Researcher: The target is a stress-response A/B barrel domain-containing protein from Coleophoma: MADGKVIRVTMFKIPSKADQETILANYLTLSKTQLKDGKPYILSLEAGVAEDDPRSQGFTIVAKSVFKNMDDMKYYDTECAAHEKLKVGNKALGVEGLMTVFYSPSVVAGSA

The starting binder is a nanobody of 112 residues: EVQLVESGGGLVQAGGSLRLSCVASGINLDDLILAWYRQPPGNERDWVATISFSITRYADSVKGRFTVSRDNAKNTLYLQMNSLEPEDTATYYCWDVERDIWGQGTLVTVSS

Modelled complex:
């Protein structure tokens, strides 16, 4: 069931293990400081190291965030101070590429 | 020890202006997410403005009248308040969002 929510997935090509640890710490900081009009607004935020798999195409870090609607995702994209700080911090890391997609679920299934 | 100290509050007539300062010690304000909040008498703290590296946002009630800025050389956050209204009467606080550290507040009273 689609609840109007928008899911955003960003994947990073970061070969350095130290830089992988740094970006995860930066995502933890983002999770604690994300505010819209003075209030937390991101419904869910998860980030982790990609498991070793030849299909991963060099992506090593994945972050998934969930927003209640597209307006909040667009706010995150361009107006969120916490996200800006993450992007500034990422400039000091060895990021060789990234891919961002966002979507509203059309198929929702699960037992939980 | 990290401290934030606000100053510049006082009594001002409606239509007037004040500039509040928030001086940090024990921490460098560079690249931090900083915010101004205010607490009207008998009410909860309300968000006023947020500043980060390149993003500045304001509550609708103060847009066009208040300007937040930062002087990194002086380690100081400012709030310029113009066209003050009696409804702006409050104790104003600065906040280091990441460390969850608040200043002690400075009282602004706007008379009719």

How does it sit on the target?

Modeller: Every structure and binding outcome here is computed, not measured. Residues are numbered sequentially along each chain, without an antibody scheme.

In CDR2, Ser52, Phe53 and Ser54 hydrogen-bond to Glu84 on a target helix, Ile55 packs alongside, and Arg57 forms salt bridges with target Asp37 and Glu79. CDR1's Ile33 rests on target Ala81, Ala82 and Lys85. In CDR3, Trp95, Val97 and Glu98 cover target Thr29, Thr33 and Leu35, with Glu98 also pairing with Lys85. Framework residues Tyr37 and Trp47 meet the target loop around Gly38.

Researcher: Does I33E, in CDR1, hurt or help binding?

Modeller: It hurts, according to the prediction. The isoleucine lay against target Ala81, Ala82 and Lys85, and with glutamate no reliable pose emerges. Two alanines probably offer a charged group little in return for the water it sheds. The starting design remains the running best.

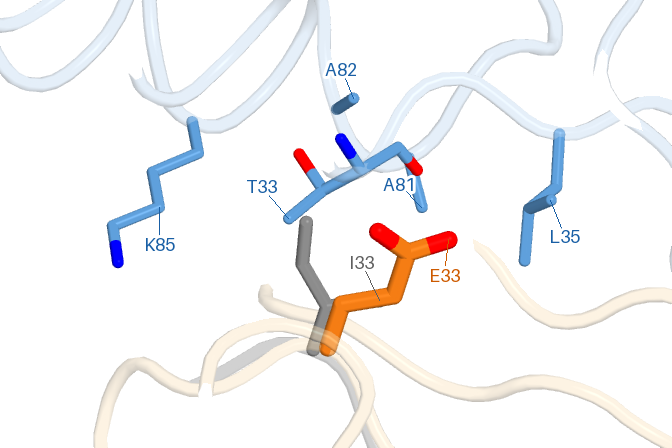
I33E beside target Thr33, Leu35, Ala81, Ala82 and Lys85, with the old side chain gray, the new one orange and target residues blue. Only one of the repeated predictions is pictured each time, with dashes for its possible hydrogen bonds; the text counts only contacts that most of the models share.

Researcher: Is binding impaired by S54H in CDR2 together with E98S in CDR3?

Modeller: Yes, predicted binding is severely impaired. Binder Ser54 hydrogen-bonded to target Glu84, while binder Glu98 reached target Thr29, Thr33 and Lys85. This candidate cannot be placed with confidence. Serine lacks glutamate's reach and charge, but the pair does not show which swap is responsible.

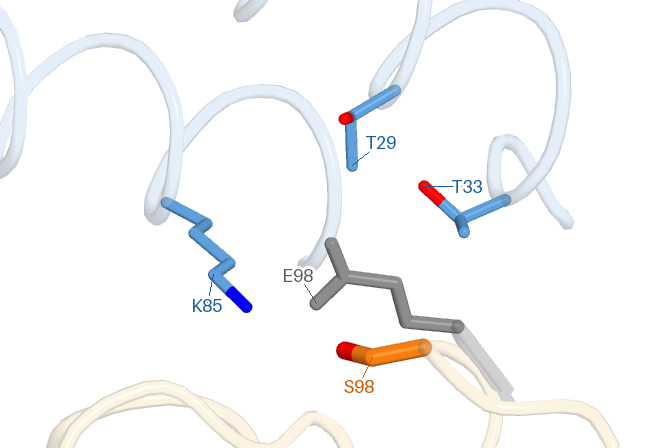
E98S laid onto the earlier design's pose, near target Thr29, Thr33 and Lys85.

Researcher: Describe how the S54I candidate binds compared with the running best.

Modeller: It is predicted to bind far more weakly. Binder Ser54 held target Glu84 through both backbone and side chain, whereas this candidate has no dependable pose. Isoleucine's side chain cannot donate a hydrogen bond, which likely makes it a poor neighbour for a carboxylate.

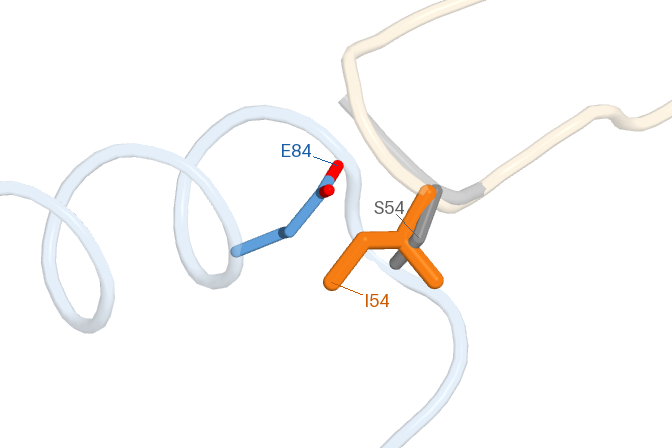
S54I next to target Glu84.

Researcher: Do S52A and F53Y, both in CDR2, hurt or help?

Modeller: Neither, as modelled, so they are not kept. Binder Ala52 still touches target Ala81 but loses serine's bond to Glu84, and binder residues 53 and 54 lose theirs too. Meanwhile, Tyr53 spreads across target Glu84, Lys85 and Val88, and binder Asp31 gains a backbone hydrogen bond to Lys85. The gains may offset the losses.

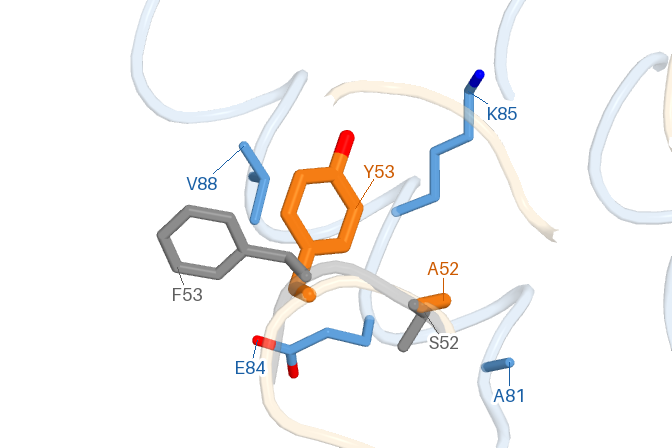
F53Y and S52A with target Ala81, Glu84, Lys85 and Val88.

Researcher: Does R57H, in CDR2, impair binding?

Modeller: No, predicted binding is preserved. The salt bridges to target Asp37 and Glu79 go, but histidine packs against target Tyr75 and Glu79 and hydrogen-bonds to the latter's backbone. That looks like an even exchange, and the running best keeps its arginine.

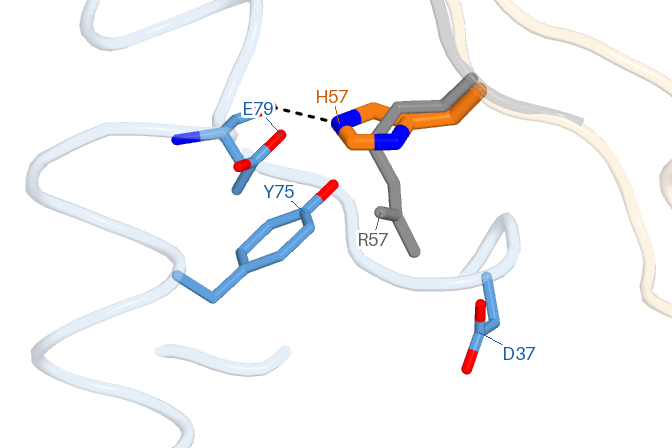
R57H among target Asp37, Tyr75 and Glu79.

Researcher: How does a candidate with T50S and I55P in CDR2 compare?

Modeller: It is expected to bind much more weakly than the running best. Binder Thr50 only grazed target Ala81, while Ile55 lay against target Glu79, Cys80 and Glu84. No trustworthy pose remains. Proline shrinks the packing surface and constrains the backbone, making it the likelier cause, though neither swap is isolated.

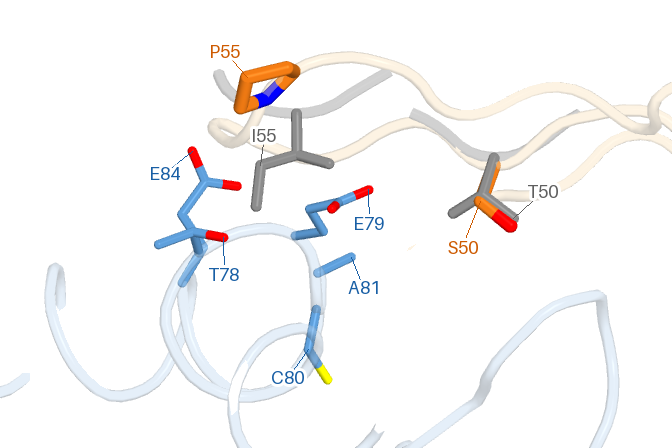
I55P and T50S laid onto the earlier design's pose, with target Thr78, Glu79, Cys80, Ala81 and Glu84.

Researcher: Say whether F53L hurts or helps.

Modeller: It helps predicted binding, and this candidate becomes the running best. Leucine keeps the backbone hydrogen bond to target Glu84 but gives up phenylalanine's packing there, and binder Ile33 loses touch with target Lys85. The contacts do not explain the gain; perhaps the smaller side chain lets CDR2 settle more easily.

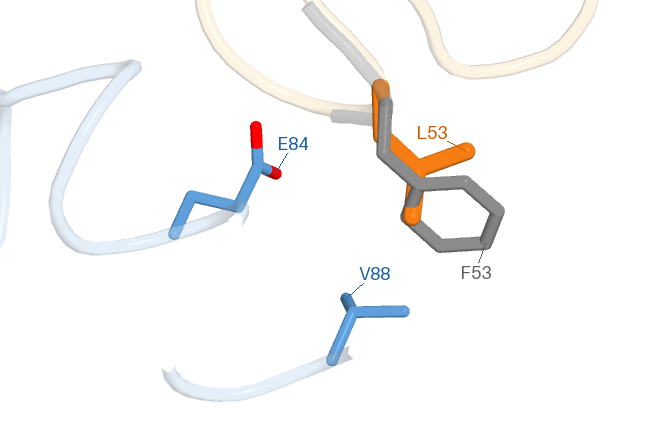
F53L near target Glu84 and Val88.

Researcher: Is binding impaired by L53F combined with S54M?

Modeller: Yes, heavily, in the prediction. Both binder positions hydrogen-bonded to target Glu84, and now the pose is uncertain. Restoring phenylalanine undoes a favorable swap, while methionine, like isoleucine, offers the carboxylate no side-chain donor. Both may contribute.

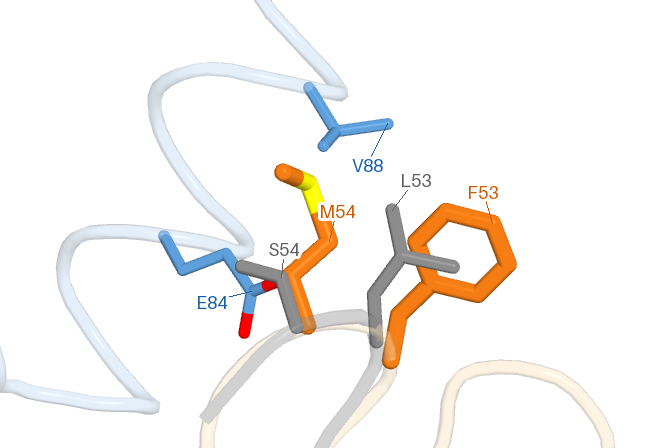
S54M and L53F beside target Glu84 and Val88.

Researcher: How does the E98P candidate bind relative to the running best?

Modeller: Far more weakly, as computed. Binder Glu98 formed a salt bridge with target Lys85, and the proline version finds no convincing placement. It removes a long polar side chain and may also distort CDR3, so lost charge need not be the whole explanation.

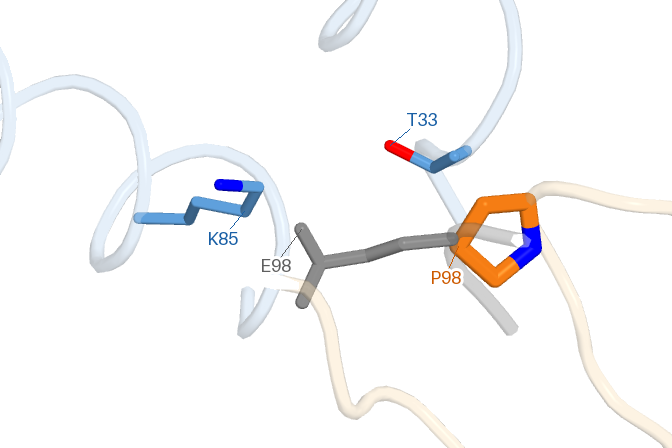
E98P with target Thr33 and Lys85.

Researcher: Does S52Y hurt or help?

Modeller: It hurts predicted binding. Tyrosine packs against target Ala81, Glu84 and Lys85, but the hydrogen bonds from binder positions 52, 53 and 54 to Glu84 all disappear. The bulky ring plausibly pushes CDR2 out of register, and the added packing does not appear to compensate.

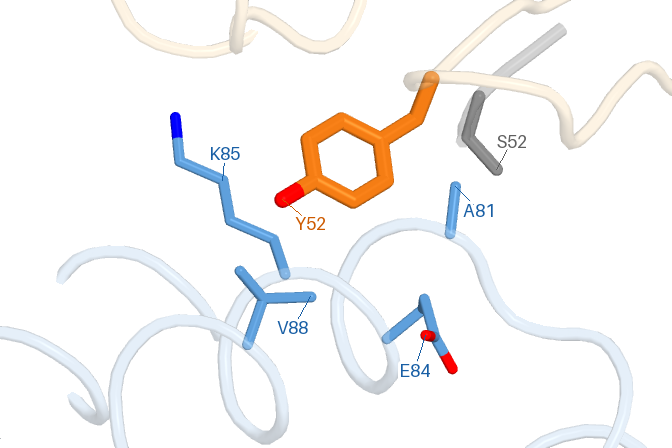
S52Y alongside target Ala81, Glu84, Lys85 and Val88.

Researcher: With Leu53 in the binder, does I33E impair binding?

Modeller: Yes, modelled binding is impaired again. This time there is a pose: glutamate keeps isoleucine's contact with target Ala81 but loses Ala82. Although binder Val97 picks up target Leu35, the result again suggests that this patch prefers a nonpolar partner.

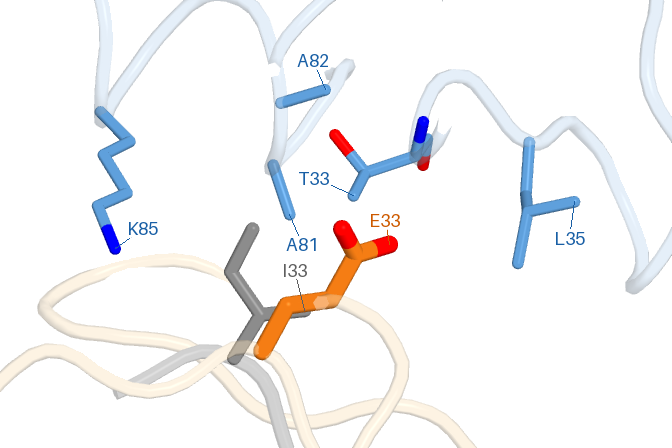
I33E near target Thr33, Leu35, Ala81, Ala82 and Lys85.

Researcher: Describe how a candidate with D31G in CDR1 and S52G in CDR2 binds.

Modeller: It is predicted to bind more tightly than the running best, so both swaps are carried forward. Binder Asp31 hardly reached target Lys85, whereas Gly31 makes a backbone hydrogen bond to it. Gly52 surrenders serine's bond to target Glu84 and only brushes the surface. Binder Ile33 and Leu53 now pack against Lys85, and Ile33 exchanges target Ala82 for Thr33, while binder Arg57 loses target Asp37 and Tyr75. The glycines may let the loops reseat on the helix, but the credit belongs to the pair.

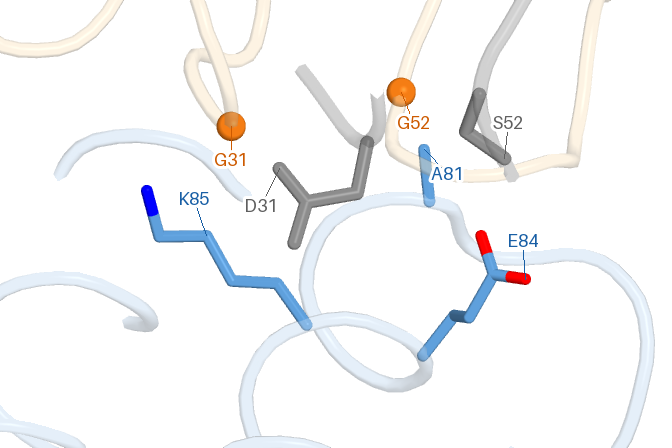
S52G and D31G with target Ala81, Glu84 and Lys85.

Researcher: Does S54H alone hurt or help on this background?

Modeller: Neither, by the prediction, and serine stays. Histidine keeps the backbone and side-chain hydrogen bonds to target Glu84 and adds packing against it. Hydrogen bonding may therefore matter more here than size. This also casts suspicion on E98S in the earlier pair, although the background has since changed.

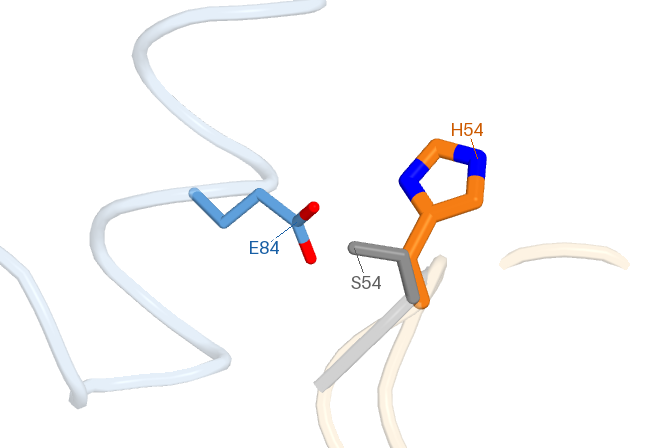
S54H beside target Glu84.

Researcher: Is binding impaired by E98D?

Modeller: Yes, it is predicted to suffer. In the running best, Glu98 hydrogen-bonds to target Thr29 and lies along Thr29, Lys32 and Thr33. The shorter aspartate retains only Thr33 of these, though it gains a salt bridge to target Lys85. Since the charge is unchanged, glutamate's reach seems to matter.

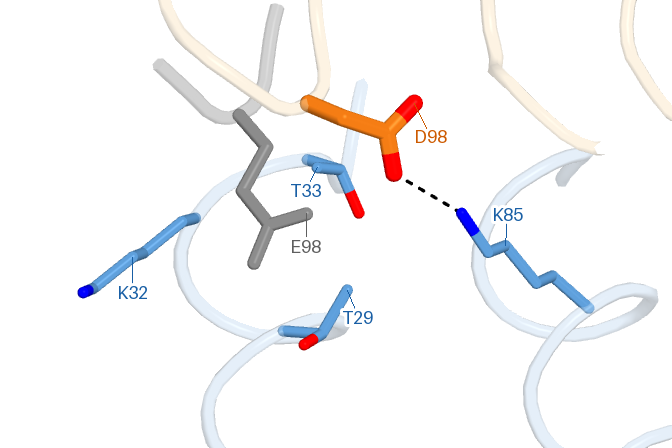
E98D among target Thr29, Lys32, Thr33 and Lys85.

Researcher: How does I55P with V97T, in CDR3, compare with the running best?

Modeller: Its computed binding is much weaker. Binder Ile55 covered target Glu79, Ala81 and Glu84, with a backbone hydrogen bond to Glu84, while Val97 touched target Thr33 and Leu35. The candidate has no reliable pose. Proline lacks a backbone amide hydrogen and now appears in two poor pairs, but threonine's polarity beside leucine could also cost something.

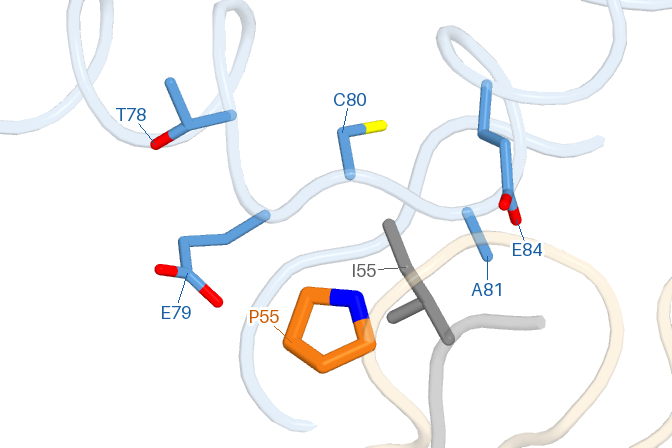
I55P laid onto the earlier design's pose, near target Thr78, Glu79, Cys80, Ala81 and Glu84.

Researcher: Do I33L and V97A together hurt or help?

Modeller: They hurt, as modelled. Binder Leu33 keeps target Thr33 and Ala81 but trades Lys85 for Ala82, and Ala97 no longer reaches target Leu35. Binder Glu98 also loses target Thr29 and Lys32. New contacts elsewhere, including salt bridges, apparently fall short, suggesting that shape matters even among nonpolar side chains.

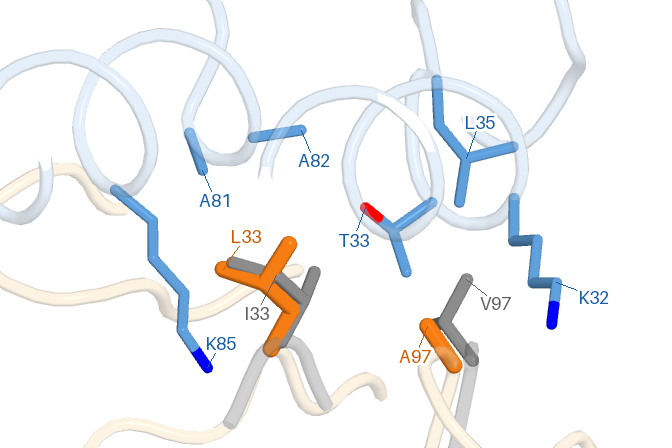
I33L and V97A with target Lys32, Thr33, Leu35, Ala81, Ala82 and Lys85.

Researcher: Is binding impaired by D30S, in CDR1, together with R57H?

Modeller: Not at all; predicted binding is enhanced, and this becomes the running best. Binder His57 replaces arginine's salt bridge to target Glu79 with a hydrogen bond to that residue's backbone, and rests against target Tyr75. Binder position 30 has no lasting contact before or after. R57H was neutral earlier, when arginine had more contacts to lose, so it may be a better trade now. An indirect effect of D30S is also possible.

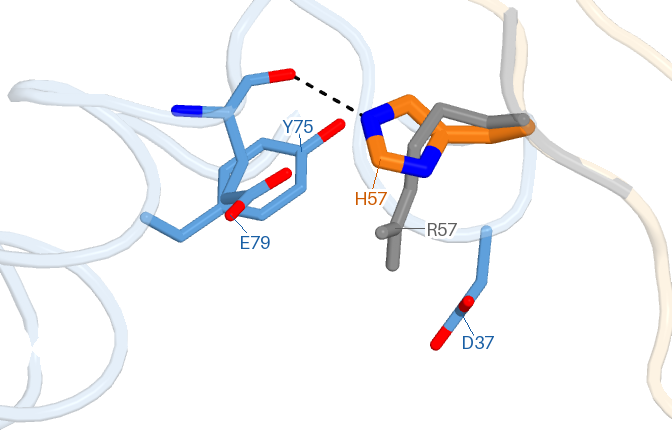
R57H near target Asp37, Tyr75 and Glu79.

Researcher: Describe how a candidate with W95T and V97M in CDR3 binds.

Modeller: It is expected to bind more weakly than the running best. Binder Trp95 skimmed target Leu35, and threonine makes no stable contact. Met97 keeps valine's partners, target Thr33 and Leu35, but binder Glu98 slips off Thr33. These small changes explain little; the tryptophan may support the loop, or methionine may crowd its neighbour.

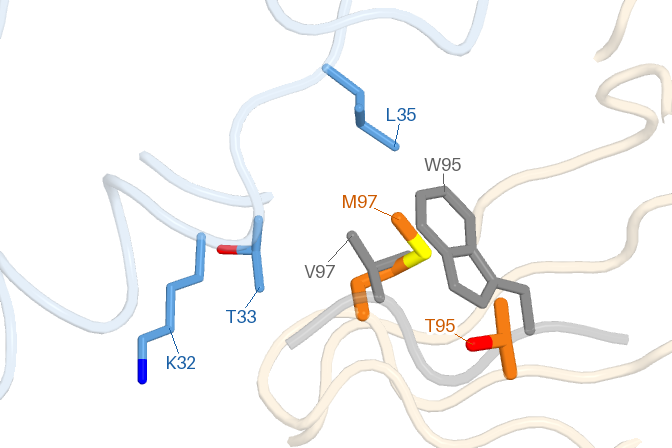
V97M and W95T beside target Lys32, Thr33 and Leu35.

Researcher: Say whether S54N with I55D hurts or helps.

Modeller: It hurts predicted binding greatly. Both binder positions lose their hydrogen bonds to target Glu84, the packing from Ile55 vanishes, and binder Leu53 leaves target Lys85. Aspartate is probably repelled by target Glu79 and Glu84. Asparagine can donate hydrogen bonds, but its own effect cannot be separated here.

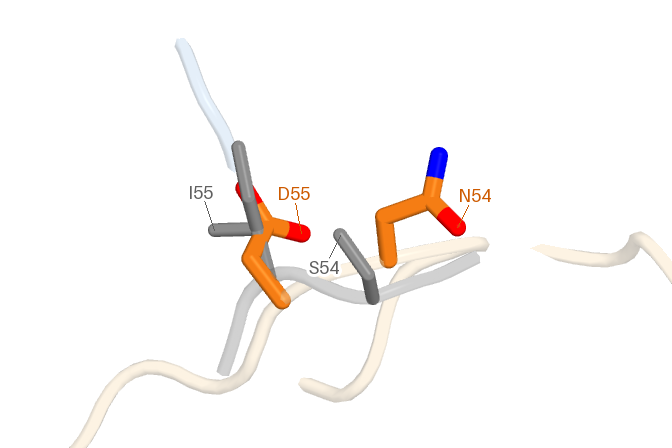
I55D and S54N, with the old binder laid onto the new pose and no target residue close enough to be drawn.

Researcher: Which design is best overall?

Modeller: The one carrying D30S, D31G, S52G, F53L and R57H: EVQLVESGGGLVQAGGSLRLSCVASGINLSGLILAWYRQPPGNERDWVATIGLSITHYADSVKGRFTVSRDNAKNTLYLQMNSLEPEDTATYYCWDVERDIWGQGTLVTVSS

It is predicted to bind far better than the starting design, and its modelled interface is confident.

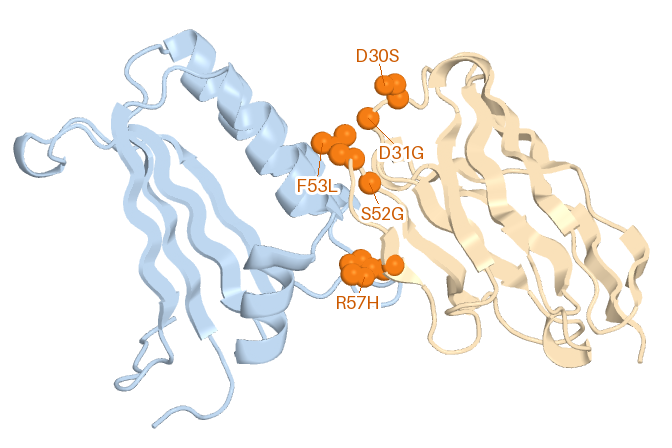
The whole final complex, with the target pale blue, the binder pale orange and side chains that differ from the start as orange spheres.

Researcher: What does this target want from a binder?

Modeller: The predictions favor a CDR2 that offers hydrogen bonds to target Glu84, with serine or histidine at binder position 54 and isoleucine at 55. Around them, they favor a small residue at 52, with glycine doing well alongside Gly31, whose backbone bonds to target Lys85. Leucine at 53 lies against target Lys85 and Val88, and histidine at 57 suits target Tyr75 and the Glu79 backbone.

Elsewhere, they favor nonpolar binder Ile33 over target Thr33, Ala81 and Lys85, binder Val97 against target Thr33 and Leu35, and a full-length glutamate at 98 reaching target Thr29 and Lys32. Binder Trp95 is retained, while framework Tyr37 and Trp47 hold the loop at target Gly38, with no alternatives tested.

The predictions disfavor glutamate at binder position 33, tyrosine at 52, nonpolar side chains at 54, and proline or shorter side chains at 98. Proline and aspartate at 55 also look worth avoiding, though that evidence comes only from paired swaps.